The nanobody covered a mostly helical face of its target, a sigma factor from Pseudomonadota (the sequence may be just one domain). On this surface, hydrophobic side chains lay among several positively charged arginines.

Target sequence: MSPNSHTAPSADAGLQDFERHRPRLFGLAYRMLGQRAEAEDLVQDVWLRWQDSERAAIAQPEAWLVTTATRLAIDRLRRLRVEREHYAVFWLPEPLV

Starting nanobody: QVQLQESGGGLVQAGGSLRLSCVASGRIDDDTVVVWFRQAPGKERKFVAAIFGGETYYAESVKGRFTISRDNAKNTVHLQMNSLKPEDTAVYYCHSIDVLTDDDYWGKGTQVTVSS

Computed backbone of the complex, before any changes:
Amino acid sequence: MSPNSHTAPSADAGLQDFERHRPRLFGLAYRMLGQRAEAEDLVQDVWLRWQDSERAAIAQPEAWLVTTATRLAIDRLRRLRVEREHYAVFWLPEPLV
Amino acid sequence: QVQLQESGGGLVQAGGSLRLSCVASGRIDDDTVVVWFRQAPGKERKFVAAIFGGETYYAESVKGRFTISRDNAKNTVHLQMNSLKPEDTAVYYCHSIDVLTDDDYWGKGTQVTVSS
Repeated sequence: MSPNSHTAPSADAGLQDFERHRPRLFGLAYRMLGQRAEAEDLVQDVWLRWQDSERAAIAQPEAWLVTTATRLAIDRLRRLRVEREHYAVFWLPEPLV
Repeated sequence: QVQLQESGGGLVQAGGSLRLSCVASGRIDDDTVVVWFRQAPGKERKFVAAIFGGETYYAESVKGRFTISRDNAKNTVHLQMNSLKPEDTAVYYCHSIDVLTDDDYWGKGTQVTVSS
């Protein structure tokens, strides 16, 4: 069983669009969330939303991806308060690698 | 070069109100995320409120008491803080991110002190 069953040509084209923008999505997520691990997780959530989207109806893929990432990042910021004690260093700036 | 400046902080008694402003030297519009954070002495920085694309978001601890709003004509975001509690005491920061250009900026912070 494959965790990603989308091997059709539309999945390949969608992957290329996503990968073109992945560095920007990560940068945005990192600026908002302040930690590499959280930013990587958010980018994965954006990918899952992108896979499930009606891509043919999306006129501006980059704008859609950026908007989706922004909204998901804000939602994470709201929820991270609940687990604050375990993320004491969460907001410390980290250099991008 | 965009710069952010917070203002409106001060000392207030519990139950009082303050209105914070975050003014940008550049454009703030629907493609700008503005987030308010706060940091009490010795504590990590915590999310307070955000505004993006006409949507507003609040930490549960401030929901119903704080209101975030945007005035695009003045490149300003406001945080109206009502029913203030001593636990709201912190330095409040604004952070803006232009999602089209990926530029981001932090303000220097404004102190809010709520006495019991």

Numbering runs sequentially along each chain and follows no antibody scheme. All structures and shifts in binding described here were computed, and none was measured.

In the starting model, the binder's CDR3 lay against target R24, R31, M32, V66 and T70. Its CDR2 covered the target helix from T67 to R78, while framework residues reached target I74, L77, R78 and W91. Each candidate was made from the current lead, the best design up to that point, and compared with it.

## Candidate 1: position 56

Changing T to L at position 56, in CDR2, gave a predicted gain in binding. Neither side chain touched the target steadily. Elsewhere, binder E55 began to pack on target R71, and binder V99 on target L28. Any benefit was probably indirect, since position 56 had no contacts to explain it. This became the current lead.

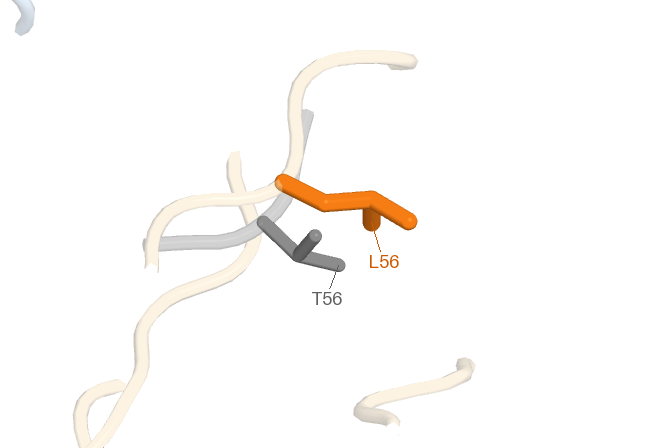
T to L at position 56, with the old side chain gray and the new one orange; target residues, blue in the close-ups, are too distant to appear here. Only one of the repeated predictions is pictured each time, with dashes for its possible hydrogen bonds; a bond that most other predictions lack is treated as absent in the text.

## Candidate 2: position 55

E to D at position 55, also in CDR2, was predicted to impair binding. The glutamate had both packed against target R71 and formed a salt bridge with it. Aspartate, one carbon shorter, kept only the bridge, and binder F37 also lost its packing on target L77. Reach seemed to matter along with charge, and E55 stayed.

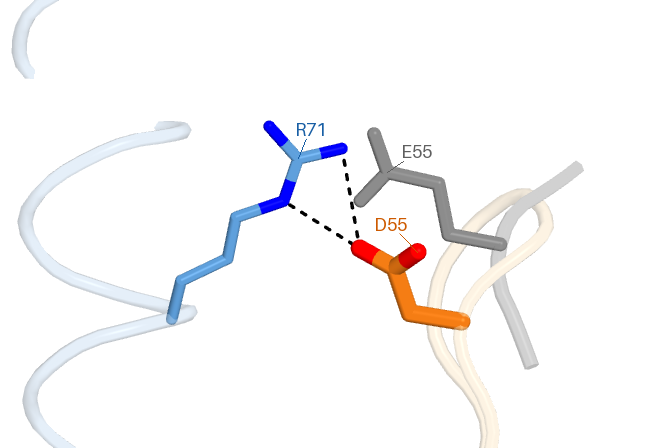
E to D at position 55, beside target R71.

## Candidate 3: position 104

A predicted loss followed the change of D to A at position 104, in CDR3. The aspartate had rested on target R31 and paired with its charge, whereas alanine made no steady contact. Binder D102 picked up packing on that arginine, while binder K46 lost touch with target R81. The missing salt bridge was a likely cost, and the change was dropped.

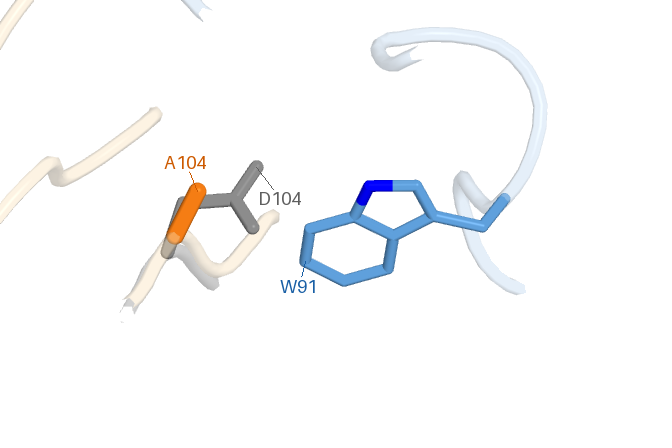
D to A at position 104 with target W91, the old binder overlaid on the new pose.

## Candidate 4: position 52

Swapping F to L at position 52, in CDR2, brought a large predicted loss. The phenylalanine had lain across target T67 and T70, and with leucine the model could not place the binder reliably. Both residues are hydrophobic, so the broad, flat shape of the ring may have been what suited this helix. F52 was kept.

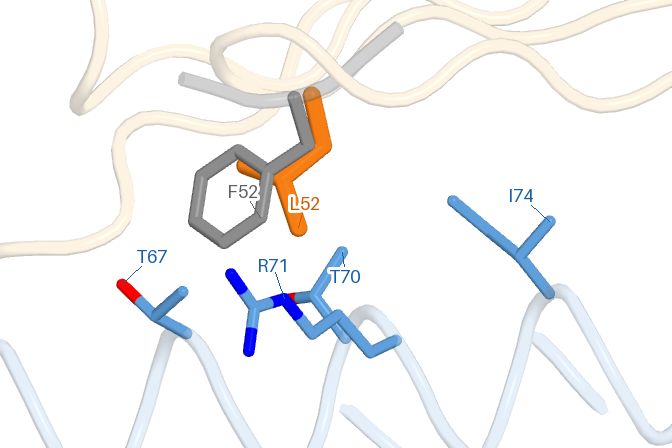
F to L at position 52, near target T67, T70, R71 and I74.

## Candidate 5: position 57

Y to R at position 57, in CDR2, was predicted to impair binding. Tyrosine had packed on target I74 and R78. Arginine held on to I74 and formed a salt bridge with target D75, but gave up R78. An aromatic ring can lie comfortably along an arginine, while another positive charge tends to repel it, which may explain the poor trade. The lead kept its tyrosine.

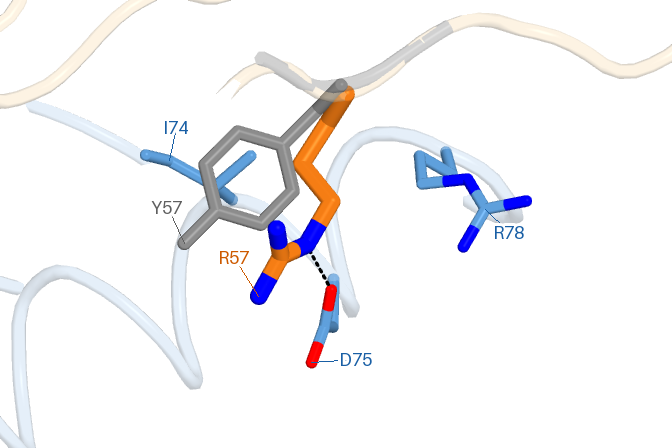
Y to R at position 57 with target I74, D75 and R78, the old binder overlaid on the new pose.

## Candidate 6: position 55

With E to Q at position 55, the predicted loss was large. Glutamine has glutamate's length without its charge, and it only grazed target R71, losing the salt bridge and the packing. Binder F52 gained contact with that arginine, but binder F47 and V99 came off target I74 and L28, respectively. Set beside the milder loss with aspartate, this suggested that charge mattered more than length. E55 remained.

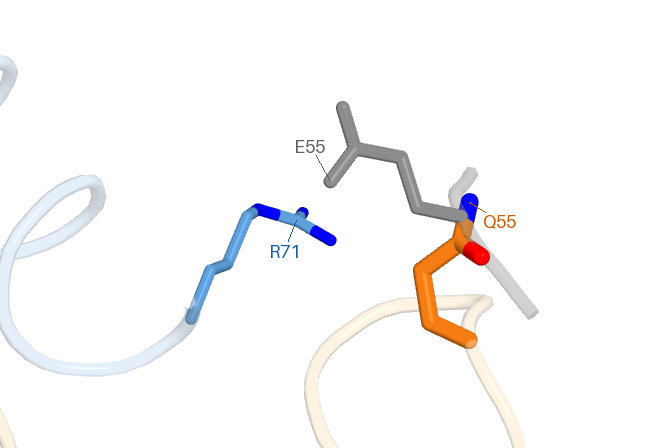
E to Q at position 55, beside target R71.

## Candidate 7: position 100

The change of L to P at position 100, in CDR3, produced a predicted loss. The backbone hydrogen bond to target R24 survived, but other contacts shifted. Binder F52 and I97 gained packing on target R71 and L28, and binder D102 formed a salt bridge with target R31. Meanwhile, binder K46, A50 and V99 lost their hold on target R81, I74 and L28, respectively. Proline's constrained backbone may have reseated the loop less favorably, and it was not adopted.

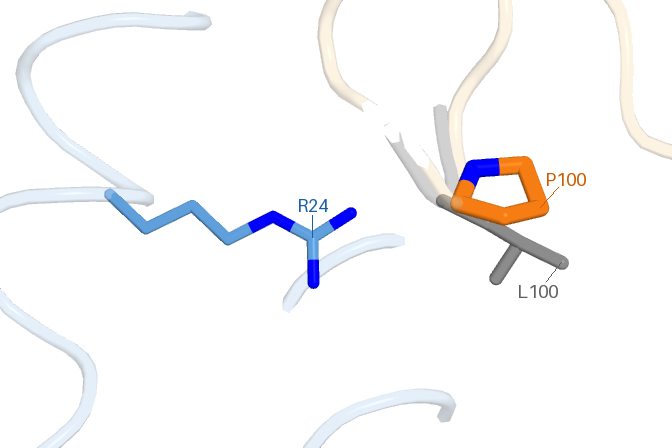
L to P at position 100 with target R24, the old binder overlaid on the new pose.

## Candidate 8: positions 52, 102 and 104

Together, F to P at position 52, D to R at position 102 and D to G at position 104 gave a large predicted loss. No dependable pose emerged. The changes removed the ring from target T67 and T70, took away the acid paired with target R31, and put a positive charge where binder D102 had made a backbone hydrogen bond to that arginine. Any of these could have hurt, and none was kept.

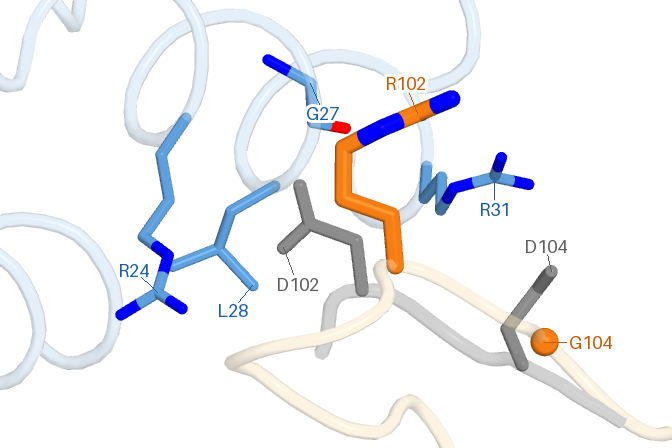
D to R at position 102 and D to G at position 104, overlaid on the earlier pose near target R24, G27, L28 and R31.

## Candidate 9: position 102

D to E at position 102, in CDR3, was predicted to improve binding. Glutamate preserved the backbone hydrogen bond to target R31 and added packing on target R24 and G27, although binder K46 lost contact with target R81. Glycine leaves an open spot on a helix, and the longer side chain plausibly covered it better. This became the current lead, carrying L56 and E102.

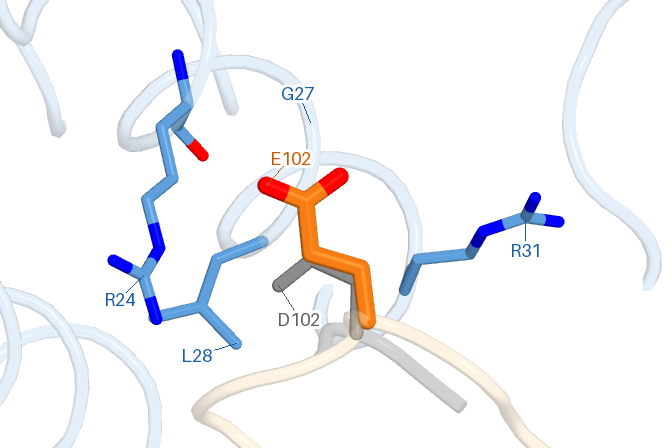
D to E at position 102, among target R24, G27, L28 and R31.

## Candidate 10: positions 35, 57 and 100

Combining V to L at position 35, Y to L at position 57 and L to D at position 100 led to a predicted loss. The binder adopted a different pose. Its residue 57 moved from target I74 and R78 over to G27, L28 and R31. Residue 100 exchanged its hydrogen bond to target R24 for a faint touch on R78, and residue 35, in CDR1, brushed target V66 and T70 instead of L77. No single change could be blamed, and the lead stood.

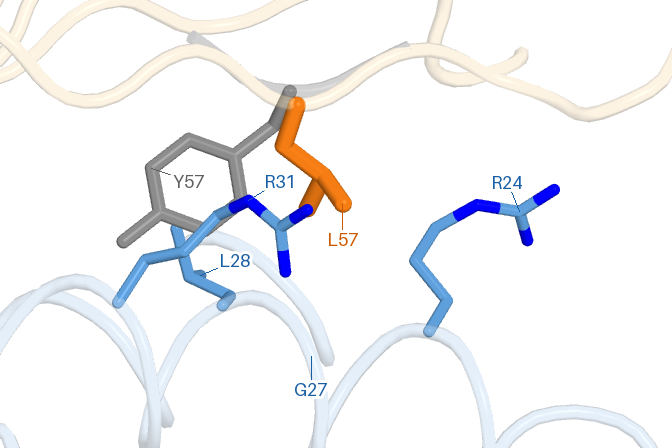
Y to L at position 57 with target R24, G27, L28 and R31, the old binder overlaid on the new pose.

## Candidate 11: position 104

Made in the lead containing E102, D to A at position 104 was predicted to impair binding. The salt bridge and packing with target R31 dwindled to a marginal contact, and binder E102 came away from target R24. New packing of binder F37 on target W91 and binder F52 on target I74 apparently did not compensate. D104 was retained.

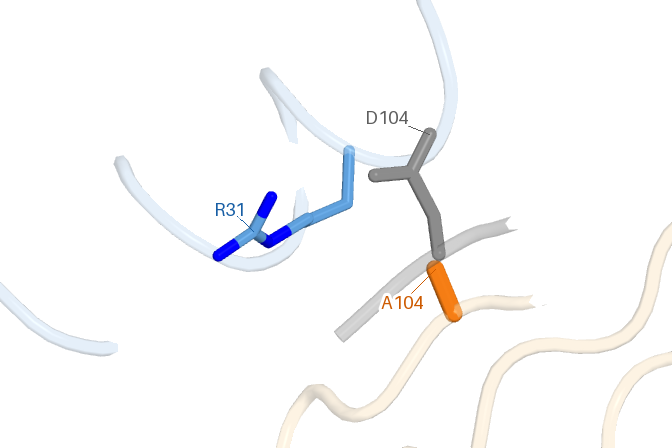
D to A at position 104, beside target R31.

## Candidate 12: position 95

H to V at position 95, at the base of CDR3, caused a large predicted loss. The histidine had only skimmed target R31, yet valine left the model without a convincing complex. So light a contact does not explain the result; the histidine may have supported the loop's shape. It stayed in the lead.

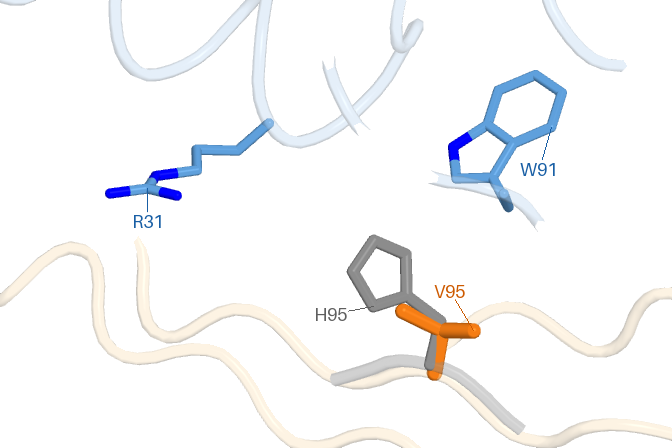
H to V at position 95, overlaid on the earlier pose near target R31 and W91.

## Candidate 13: position 99

A large predicted loss came with V to E at position 99, in CDR3. Valine had nestled against target L28, V66 and T70 while its backbone hydrogen-bonded to target R24. With glutamate, the binder's placement became uncertain. Burying a charge in this largely nonpolar patch would probably be costly, even with arginines nearby. The change was discarded.

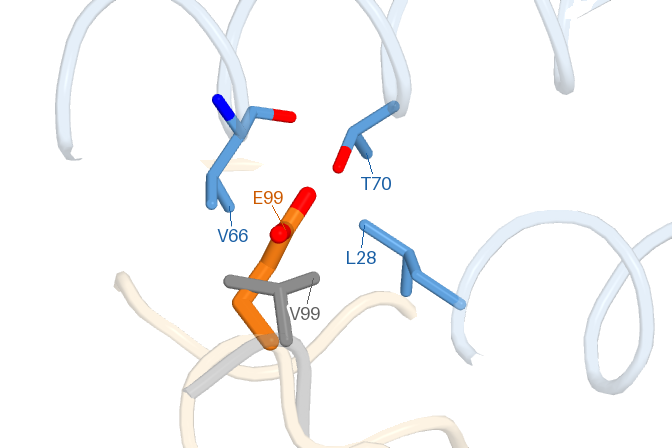
V to E at position 99, overlaid on the earlier pose near target L28, V66 and T70.

## Candidate 14: positions 33, 57 and 100

Making V to Q at position 33, Y to N at position 57 and L to G at position 100 resulted in a large predicted loss. No reliable pose was found. Polar amides replaced binder V33, which had packed from CDR1 on target M32, T70 and I74, and binder Y57, which had covered target I74 and R78. Glycine may also have loosened the backbone that bonded to target R24. These effects could not be separated, and all were left behind.

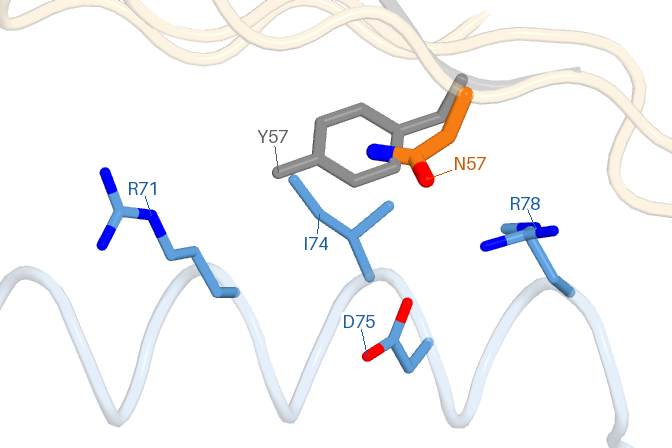
Y to N at position 57, overlaid on the earlier pose near target R71, I74, D75 and R78.

## Candidate 15: position 52

F to V at position 52 was predicted to impair binding severely. As with leucine, removing the ring from target T67 and T70 left no well-defined complex. This strengthened the inference that a smaller aliphatic side chain could not cover the same surface, and F52 stayed.

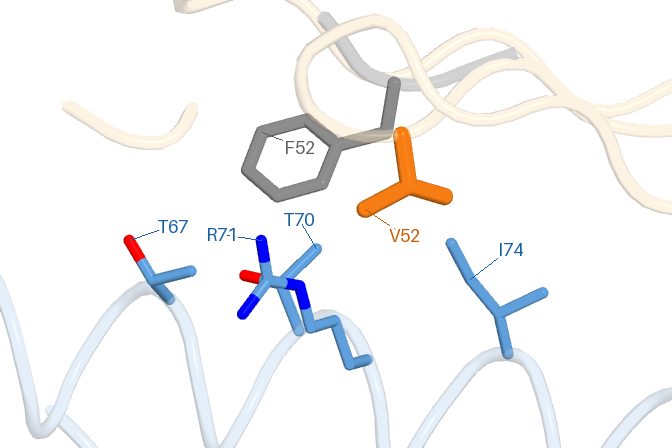
F to V at position 52, overlaid on the earlier pose near target T67, T70, R71 and I74.

## Candidate 16: position 57

For Y to K at position 57, the outcome was a predicted loss. Lysine behaved like arginine, keeping target I74, forming a salt bridge with target D75 and losing target R78. The tyrosine's packing again seemed worth more than the new charge pair, and the lead was unchanged.

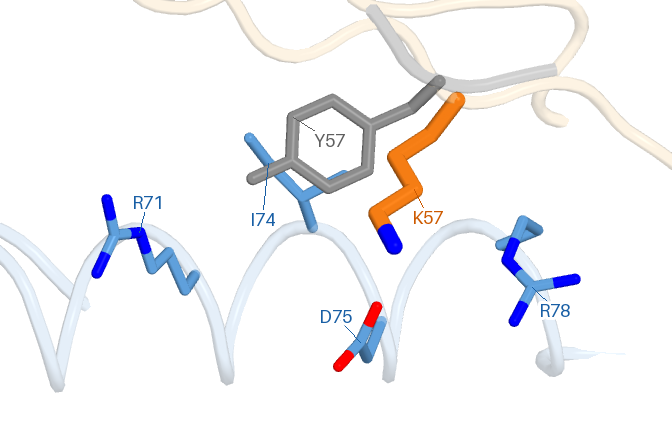
Y to K at position 57, beside target R71, I74, D75 and R78.

## Candidate 17: position 97

Changing I to R at position 97, in CDR3, gave a large predicted loss. Isoleucine had packed on target M32, and the arginine version could not be placed with confidence. A long, positive side chain probably suited neither that methionine nor the adjacent target R31, and it was not carried forward.

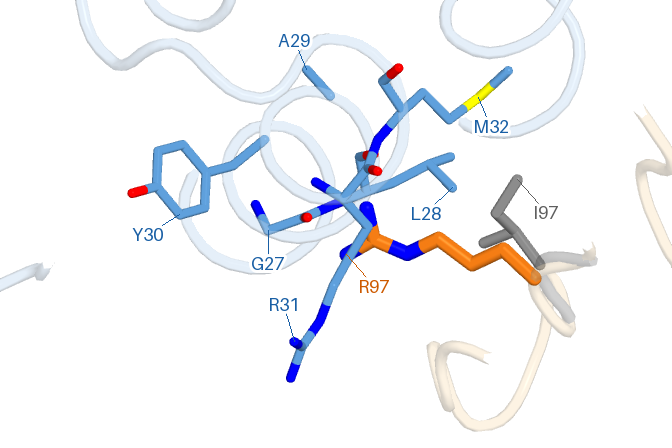
I to R at position 97, overlaid on the earlier pose near target G27 through M32.

## Candidate 18: positions 97, 102 and 104

The combination of I to V at position 97, E to L at position 102 and D to A at position 104 was predicted to improve binding. Binder V97 kept target M32 and added packing on target R31. Binder L102 retained target G27 and the backbone hydrogen bond to R31, and packed on L28 and R31 in place of R24. Binder A104 rested on target R31 without a salt bridge.

Arginine has a hydrocarbon stem, and nonpolar packing around it may have replaced the charge pairing. Alanine alone had brought predicted losses, so its effect may have depended on its neighbors, or they may simply have outweighed its cost. No individual change could be credited, and all were carried forward.

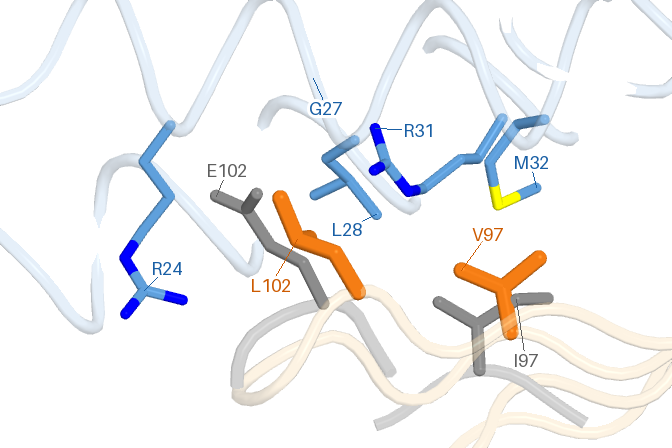
E to L at position 102 and I to V at position 97, among target R24, G27, L28, R31 and M32.

## The resulting design

Candidate 18 was the best design overall, with a confidently modelled interface and a large predicted gain over the start. It differed from the starting nanobody by T to L at position 56, I to V at position 97, D to L at position 102 and D to A at position 104.

Final nanobody: QVQLQESGGGLVQAGGSLRLSCVASGRIDDDTVVVWFRQAPGKERKFVAAIFGGELYYAESVKGRFTISRDNAKNTVHLQMNSLKPEDTAVYYCHSVDVLTLDAYWGKGTQVTVSS

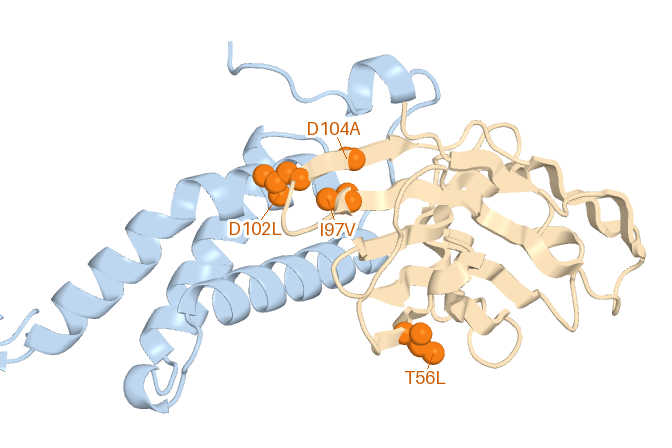
The final complex, with the target pale blue, the binder pale orange and the side chains that differ from the start as orange spheres.

## What this target wants from a binder

In CDR2, the predictions favored aromatic rings and a well-placed acid: F52 over target T67 and T70, Y57 over target I74 and R78, and E55 paired with target R71. Binder V33, F37, F47 and A50 supplied nonpolar packing around target I74 and L77, though none was tested alone.

In CDR3, they favored V99 against target L28, V66 and T70, a hydrophobic residue at 97 against target M32, and the original H95 and L100. Backbone hydrogen bonds to target R24 and R31 persisted in the best design. Around target R31, the nonpolar set of V97, L102 and A104 did best, while an acid at 104 was preferred when that position was changed alone.

The predictions argued against smaller aliphatic residues at binder position 52, shortening or neutralizing E55, positive charge at 57 or 97, an acid at 99, valine at 95 and proline at 100. Despite the target's many arginines, they favored negative charge only at particular spots, with close hydrophobic packing over much of the rest.